The chemical problem at this site is to cover a set of hydrophobic side chains, mostly prolines, leucines and valines on loops, while accommodating the aspartates that lie among them. Nonpolar surface is favorable to bury, but a carboxylate is costly to strip of its water. The target is a cupin type-2 domain-containing protein, and the binder is a nanobody.

The target sequence, which may be one domain of the full protein: MDIQRNGATPSTPGPEAHFTGQVRMDMRFSRPDPARVGGVMITFEPGARTHWHTHPLGQTLIVTAGLGWAQQEGGPITEIRPGDIVWFAPGERHWHGATPTIAMTHIAIAEALDGVSVDWAEAVSDTQYRAGPG

The starting nanobody: QWQLVESGGGLVQAGGSLRLSCTASGFTVSDYLHGWYRQTAGNEREWVAFIFASGNTMYADSVKGRFTISRDNAKNTVYLQMNSLKPEDTAVYYCATIRVNRERGGKIERYWGQGTPVTVSS

Folding the sequences together gives this model.
Amino acid sequence: MDIQRNGATPSTPGPEAHFTGQVRMDMRFSRPDPARVGGVMITFEPGARTHWHTHPLGQTLIVTAGLGWAQQEGGPITEIRPGDIVWFAPGERHWHGATPTIAMTHIAIAEALDGVSVDWAEAVSDTQYRAGPG
Amino acid sequence: QWQLVESGGGLVQAGGSLRLSCTASGFTVSDYLHGWYRQTAGNEREWVAFIFASGNTMYADSVKGRFTISRDNAKNTVYLQMNSLKPEDTAVYYCATIRVNRERGGKIERYWGQGTPVTVSS
């Protein structure tokens, strides 16, 4: 049994290549073969969000604090709240982040296909983001 | 019926180049994740490169900077350009299309071509 204690290691920033706004990452883990799962806790400051992206084997979010937005391509921006579990299916382009006024934290979990867990695309523009829920 | 047909393999001297082709029928290549794999006798297939539906690419460390995966959507074909070839690159090369089958609990299905042999002589 191994315990990774929250706060035991420093946060790292979310790379600008994959995020807009201020993002910090904590509690990164990956499991060795024969498992293929890994994850990270991500905290988004207000206005911060991922770029559009796809996961070859899908992605689960577990929202733990604050208030967030998520969108799959072709769908509406939808609010996500603490305790929610979000599923993005394999091949779905999507993004997620905080609202313009409230920070958000979620755990992100994805599986790797031959070492690959994510395919990053373009930034979510301010115009797209500010369209908001609804 | 999904089919993948590789071509372009052969014999080449070290330092040379080859371009492999993988022509698909029964589906549109731009909708899926594709990979090239290679296999030597007595060993498991080794991953070489991916091209994602987005057009993003990823490479094994052993081939970075020498190999380029690409696709031509009009020809429904995926390519592997292999430059600066080494004897260690000798293998049968397979293309694959990867699909997540949602009706079978998200099972990963790999659709393989027949393979095209590549021999790099020193």
């Amino acid at each position: 049994m191994d315990i990774q204690r929250n706060g035991a290691t420093p946060s790292t920033p979310g790379p600008e290549a994959h995020f807009t706004g201020q993002v910090r990452m904590d509690m990164r883990f990956s499991r060795p073969d024969p498992a293929r799962v890994g994850g990270v806790m991500i905290t988004f400051e207000p206005g911060a969000r991922t770029h559009w992206h796809t996961h070859p084997l899908g992605q689960t979010l577990i929202v733990t604090a604050g208030l967030g937005w998520a969108q799959q391509e072709g769908g509406p921006i939808t609010e996500i709240r603490p305790g929610d579990i979000v599923w993005f299916a394999p091949g779905e382009r999507h993004w997620h982040g905080a609202t313009p006024t409230i920070a958000m934290t979620h755990i992100a979990i994805a599986e790797a296909l031959d070492g690959v867990s994510v395919d990053w695309a373009e930034a979510v523009s301010d115009t797209q983001y500010r369209a908001g829920p609804g | 019926q999904w089919q993948l047909v590789e071509s372009g393999g052969g014999l080449v001297q070290a330092g040379g180049s080859l371009r492999l082709s993988c022509t698909a029928s029964g589906f549109t290549v731009s909708d899926y994740l594709h990979g090239w794999y290679r296999q030597t006798a007595g060993n498991e297939r080794e991953w070489v490169a991916f091209i994602f539906a987005s057009g993003n690419t990823m490479y094994a460390d052993s081939v970075k900077g020498r190999f380029t995966i690409s696709r031509d959507n009009a020809k429904n074909t995926v390519y592997l350009q292999m430059n600066s070839l080494k004897p260690e690159d000798t293998a049968v090369y397979y293309c694959a299309t990867i699909r997540v089958n949602r009706e079978r609990g998200g099972k990963i299905e790999r659709y393989w071509g027949q393979g095209t042999p590549v021999t790099v002589s020193s």

All structures and mutational effects here are computed predictions, not measurements. Residues are numbered sequentially along each chain, not by an antibody scheme.

In the starting model, the binder's CDR2 lies across target Pro56, Leu113, Asp114 and Val116 and reaches Asp119 and Trp120. CDR3 meets target Leu57, Pro90, Leu113 and Asp114, and the binder's framework residues Tyr37 and Trp47 also contact Asp114.

The first round makes Ile108→Ala in CDR3, where the isoleucine rests against target Leu57. The variant's predicted affinity for the target decreases, so the starting design remains the current lead. The model cannot place the variant reliably, but a methyl group is probably too short to maintain the hydrophobic contact.

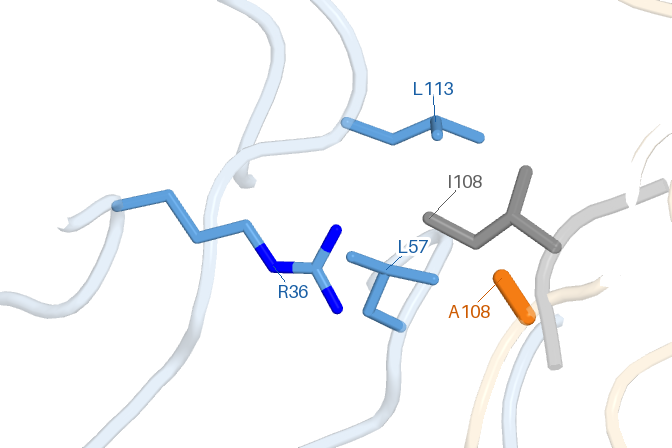
Binder Ile108→Ala near target Arg36, Leu57 and Leu113, with the old side chain in gray, the new one in orange and the target residues in blue. In every panel, a dashed line is a polar contact in that particular model; the text follows the consensus of the predictions, so the two can differ.

Round two tries Arg110→Gln, also in CDR3, replacing an arginine that forms a salt bridge with target Asp114. According to the model, binding moves downward relative to the current lead. No dependable pose emerges. Glutamine can still donate hydrogen bonds, so the likely cost is losing the charge pair with nothing gained in exchange.

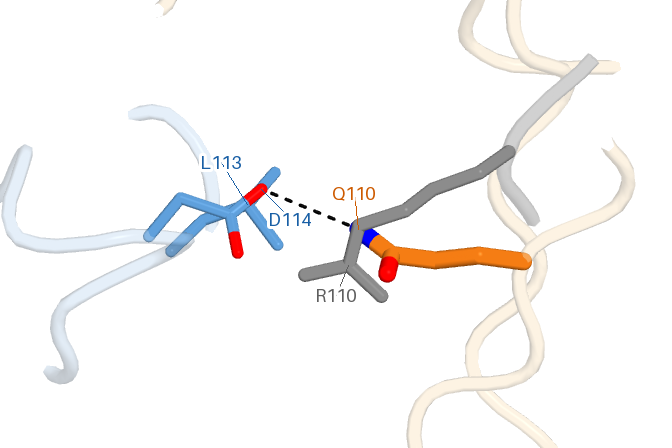
Binder Arg110→Gln beside target Leu113 and Asp114.

Round three exchanges the same salt-bridging arginine for a small, branched hydrophobe, Arg110→Val. Modelled binding deteriorates against the current lead, and the arginine stays. The geometry is again uncertain, but with both a polar and a nonpolar replacement falling short, the link to target Asp114 seems useful in this version of the interface.

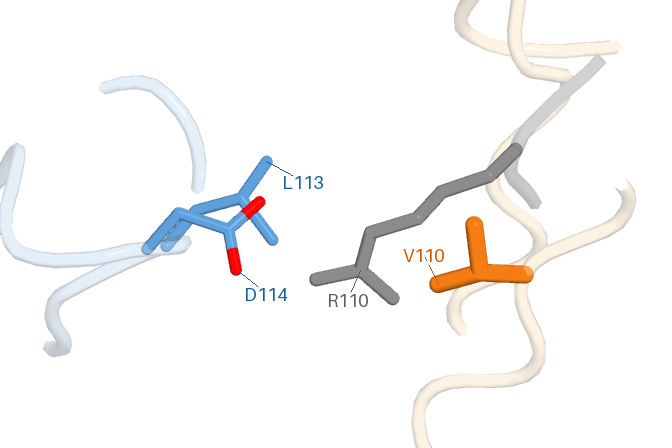
Binder Arg110→Val with target Leu113 and Asp114.

Round four makes Ala53→Lys in CDR2, where the alanine has no persistent contact with the target. Predicted affinity increases, and this variant becomes the current lead. The lysine finds no consistent partner at this stage either, so the contacts do not explain the gain.

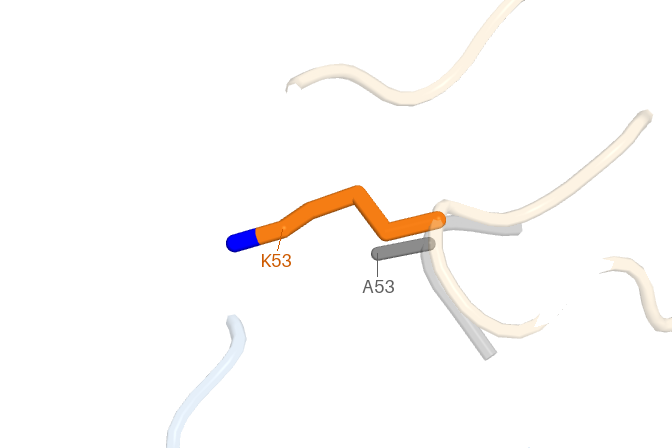
Binder Ala53→Lys, with no target residue near enough to be drawn.

With Lys53 in place, round five tests Ile98→Leu, at a CDR3 position that leans on target Leu113. In the model, binding moves sharply downward, and the isoleucine is kept. There is no trustworthy pose to inspect. The two side chains are isomers, so the difference presumably lies in how their branching fits the interface as it is arranged in this lead.

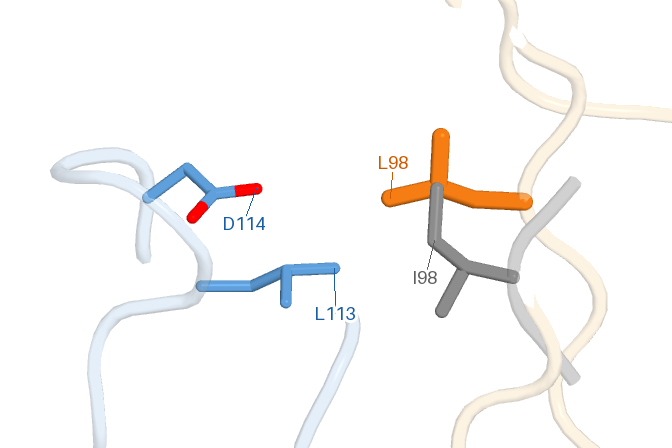
Binder Ile98→Leu near target Leu113 and Asp114.

Round six returns to the binder's contact with target Leu57, this time with Ile108→Tyr. Computed binding deteriorates severely versus the current lead, and the model settles on no clear arrangement. Taken with the alanine result, this suggests a position suited to a medium-sized aliphatic group, where a methyl is too little and a phenol too bulky or too polar.

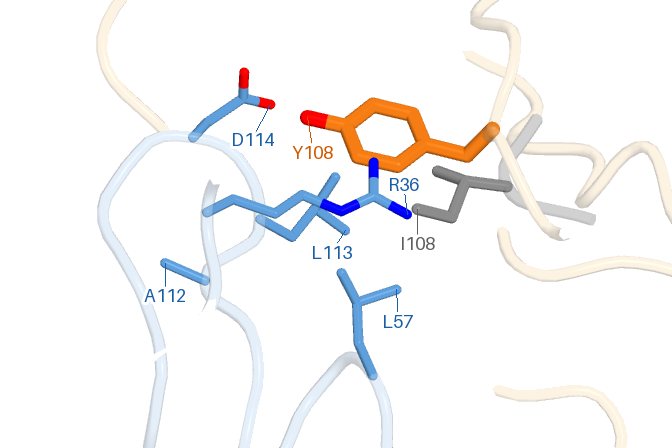
Binder Ile108→Tyr among target Arg36, Leu57, Ala112, Leu113 and Asp114.

Round seven makes Asn56→Arg in CDR2. The asparagine hydrogen-bonds to target Asp119 and to the backbone of target Trp120. The variant's expected affinity drops steeply, and it cannot be placed with confidence. An arginine near an aspartate looks attractive on paper, but the short amide probably satisfies the carboxylate and the backbone together at a spacing that a long side chain cannot match.

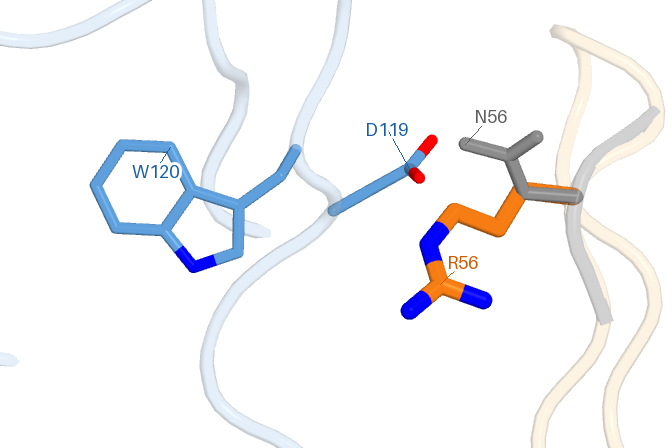
Binder Asn56→Arg laid onto the earlier design's pose, beside target Asp119 and Trp120.

In round eight the mutation is Phe50→Ser, at a CDR2 ring that lies against target Leu113, Asp114 and Val116. The model puts binding far below that of the current lead. Although it offers no reliable structure, serine would be expected to leave much of that stretch uncovered, giving up the nonpolar contact with the leucine and valine.

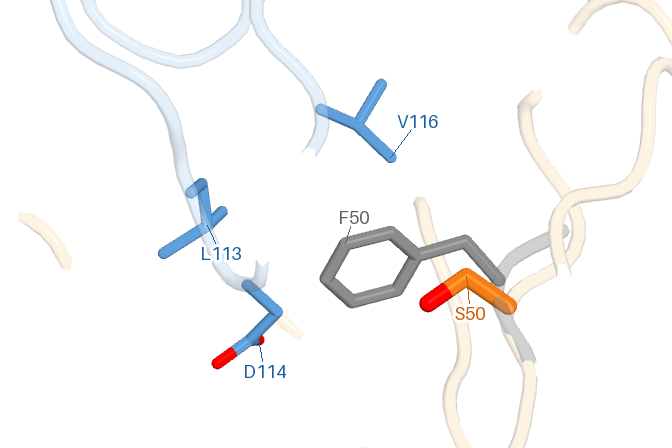
Binder Phe50→Ser facing target Leu113, Asp114 and Val116.

Round nine combines Met58→Tyr + Arg110→Leu. The methionine, in CDR2, touches target Val116, and the arginine is still paired with target Asp114. Predicted binding improves over the current lead, and both mutations are carried forward.

Binder Tyr58 keeps the contact with target Val116 and extends to Asp119, lying against it and forming a hydrogen bond, while binder Leu110 makes no lasting contact. Relative to the previous lead, binder Phe52 also picks up target Pro56, and binder Ile108 picks up target Pro90. The tyrosine's new interactions may outweigh the lost salt bridge, or the leucine may let CDR3 settle differently. Neither mutation is tested alone, so the credit belongs to the pair, but the salt bridge is evidently dispensable in this setting.

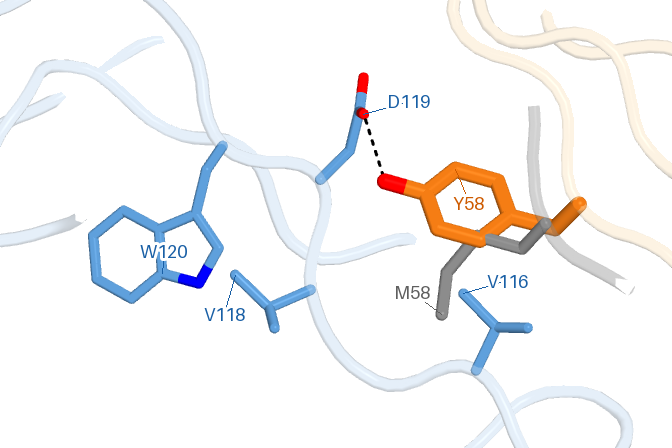
Binder Met58→Tyr with target Val116, Val118, Asp119 and Trp120.

Round ten tries Asn56→Asp on the new lead, where the asparagine sits against target Asp119 and hydrogen-bonds to it and to the Trp120 backbone. Computed affinity decreases greatly, with no well-defined complex. Aspartate has nearly the same shape, but it lacks the amide's donor group and would bring a negative charge up to the target's carboxylate. Alongside the arginine result, this points to a need for a compact, neutral donor.

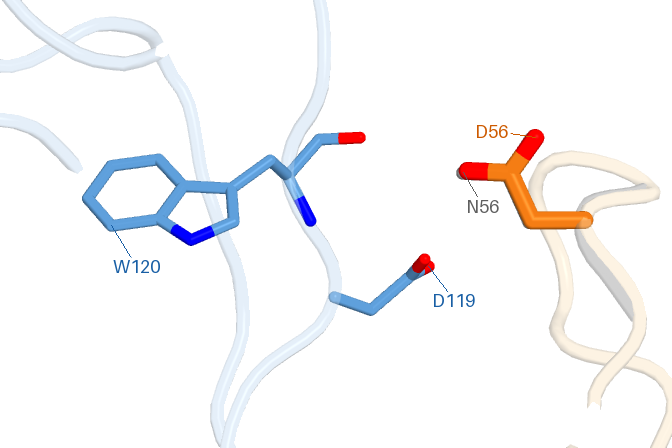
Binder Asn56→Asp superimposed on the earlier design's pose, near target Asp119 and Trp120.

Round eleven shortens two side chains with Leu33→Val + Ile98→Ala. Leu33, in CDR1, only grazes target Pro56 and Leu113, and binder Ile98 now has just a marginal contact with Leu113. Modelled binding moves a long way downward, and neither mutation is kept. Neither smaller residue holds a contact with the target. Even light contacts may help to fill the interface or support the loops, though the loss cannot be assigned to either position.

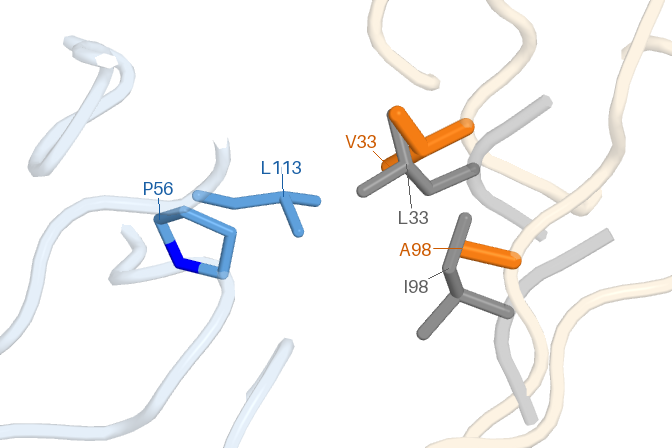
Binder Leu33→Val + Ile98→Ala opposite target Pro56 and Leu113.

Round twelve makes Phe52→His in CDR2, where the phenyl ring spans target Pro56, Val116 and Asp119. Binding is predicted to deteriorate markedly versus the current lead, and the variant's position on the target is unresolved. Histidine is aromatic, but it is smaller and much more polar, and probably a poor partner for proline and valine.

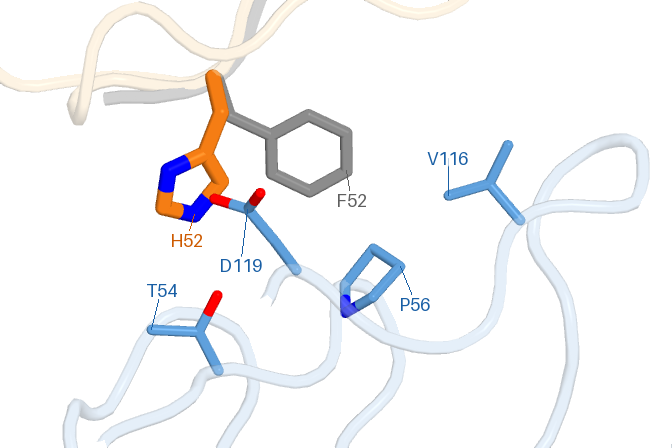
Binder Phe52→His laid onto the earlier design's pose, with target Thr54, Pro56, Val116 and Asp119.

Round thirteen tests Ser54→Asp, at a CDR2 serine that hydrogen-bonds to target Asp119. The variant's predicted affinity falls heavily. No credible pose is available, but the likely explanation echoes binder position 56: a group that can donate a hydrogen bond to the carboxylate has been replaced by one that repels it.

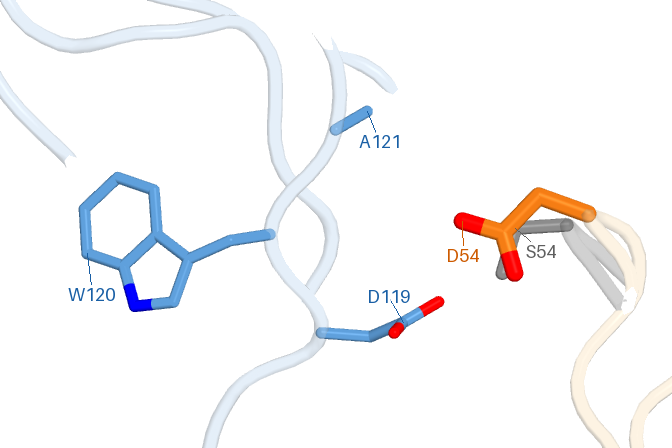
Binder Ser54→Asp overlaid on the earlier design's pose, beside target Asp119, Trp120 and Ala121.

Round fourteen makes Gly106→Ser in CDR3, where the glycine brushes target Pro90. By the model's estimate, binding moves upward, and Ser106 joins the current lead. The serine makes light contact with both Ala89 and Pro90 of the target. It may add a little buried surface or restrain the loop, but contacts this faint do not settle the reason.

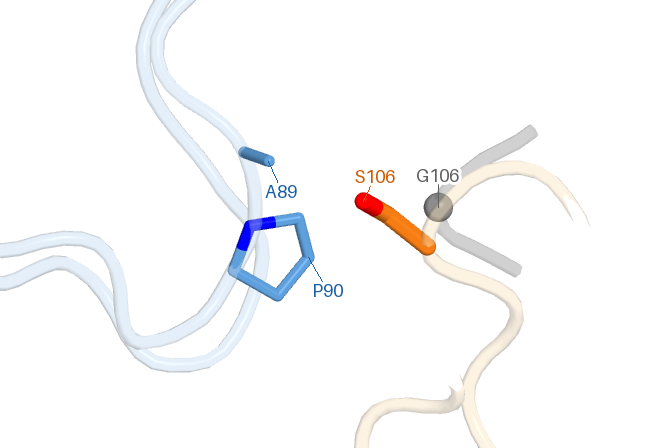
Binder Gly106→Ser next to target Ala89 and Pro90.

Round fifteen repeats Ile98→Leu, in a lead whose isoleucine only just reaches target Leu113. Computed binding improves, and the variant becomes the current lead. Leu98 sits against both Pro56 and Leu113 of the target.

The same mutation carries a large predicted penalty in round five, before the binder acquires Tyr58, Leu110 and Ser106. Those changes plausibly alter how CDR3 sits, so that leucine, which branches farther from the backbone, now fits better than isoleucine. Which of them matters is unknown, but the verdict on a mutation clearly depends on the sequence around it.

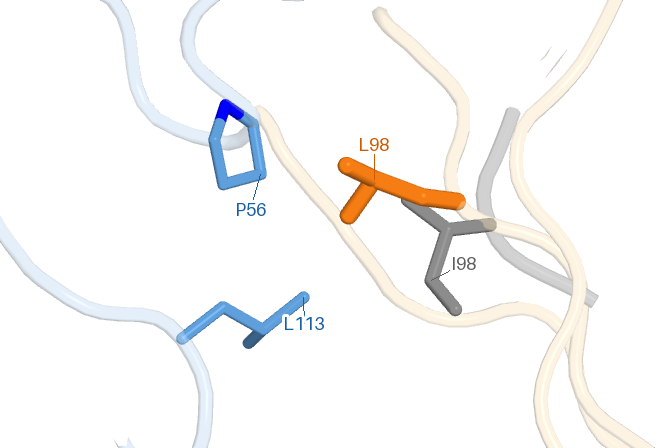
Binder Ile98→Leu with target Pro56 and Leu113.

Round sixteen puts Phe52→Arg at the ring that covers target Pro56, Val116 and Asp119. Expected affinity decreases sharply, and the model finds no convincing placement. Arginine could in principle pair with the aspartate, but this result and the histidine one both suggest that the position's main job is to supply nonpolar surface.

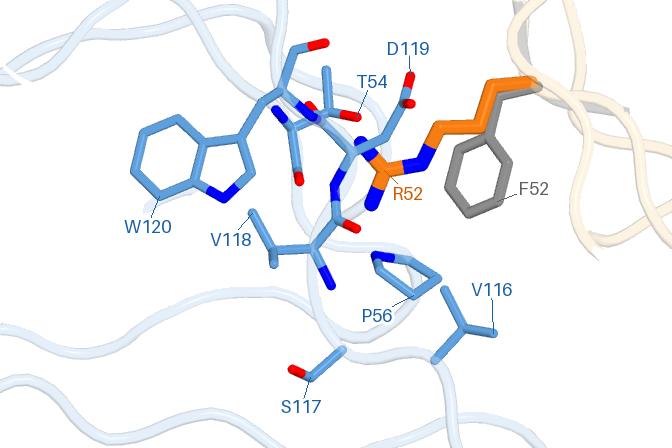
Binder Phe52→Arg set onto the earlier design's pose, among target residues including Pro56, Val116 and Asp119.

Round seventeen makes Phe50→Glu, replacing the ring that lies along target Leu113, Asp114 and Val116. Predicted binding moves far downward relative to the current lead, which stays as it is. The glutamate ends up close to target Asp114, like charge against like. Binder Trp47 loses its contact with target Val116, while binder Leu33 gains one with target Leu113. Repulsion probably adds to the cost of removing the ring, which the serine variant already suggests is high.

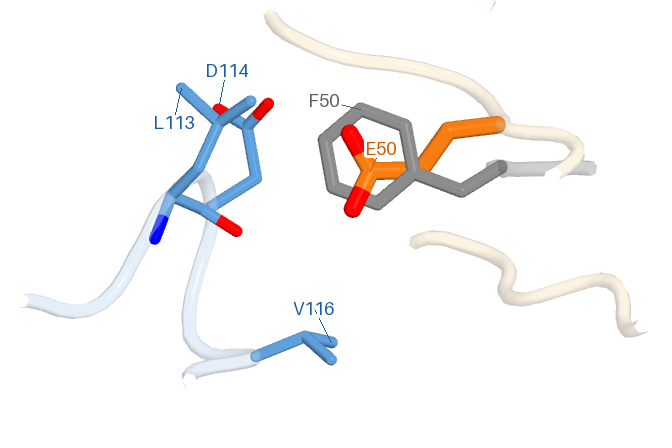
Binder Phe50→Glu near target Leu113, Asp114 and Val116.

The best design overall is the lead from round fifteen, carrying Ala53→Lys + Met58→Tyr + Ile98→Leu + Gly106→Ser + Arg110→Leu. It is predicted to bind far better than the starting nanobody, and its interface is modelled with confidence.

Its sequence is: QWQLVESGGGLVQAGGSLRLSCTASGFTVSDYLHGWYRQTAGNEREWVAFIFKSGNTYYADSVKGRFTISRDNAKNTVYLQMNSLKPEDTAVYYCATLRVNRERGSKIELYWGQGTPVTVSS

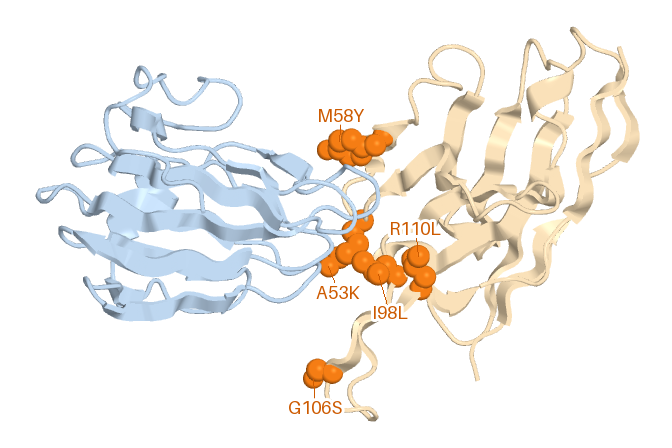
The whole final complex, with the target in pale blue, the binder in pale orange and the side chains that differ from the start as orange spheres.

Against this target, the predictions favor a hydrophobic center with neutral hydrogen-bonding groups at the aspartates. Binder Phe50 and Phe52 form that center, covering target Pro56, Leu113 and Val116 between them. Binder Ser54, Asn56 and Tyr58 all hydrogen-bond to target Asp119, with Asn56 also reaching the backbone of target Trp120. Target Asp114 is met by a hydrogen bond from binder Tyr37 and by the ring of binder Trp47, although neither of these is tested by mutation.

In CDR3, the predictions favor medium-sized aliphatic side chains: binder Ile108 against target Leu57 and Pro90, the untested binder Val100 against the same proline, and leucine or isoleucine at binder position 98, depending on the surrounding sequence. At the margins they prefer binder Ser106 and Lys53, the latter hydrogen-bonding to the backbone of target Gly91 in the final model. Binder Arg110 is given up profitably only as leucine paired with Tyr58.

What the predictions disfavor is a carboxylate placed near target Asp114 or Asp119, a polar replacement for either central phenylalanine, and shrinking the aliphatic contacts or putting a tyrosine at binder position 108. They also reject arginine at binder positions 52 and 56, despite the acid next door, so side chains that match the local shape and hydrogen-bond geometry look a better choice here than a simple opposite charge.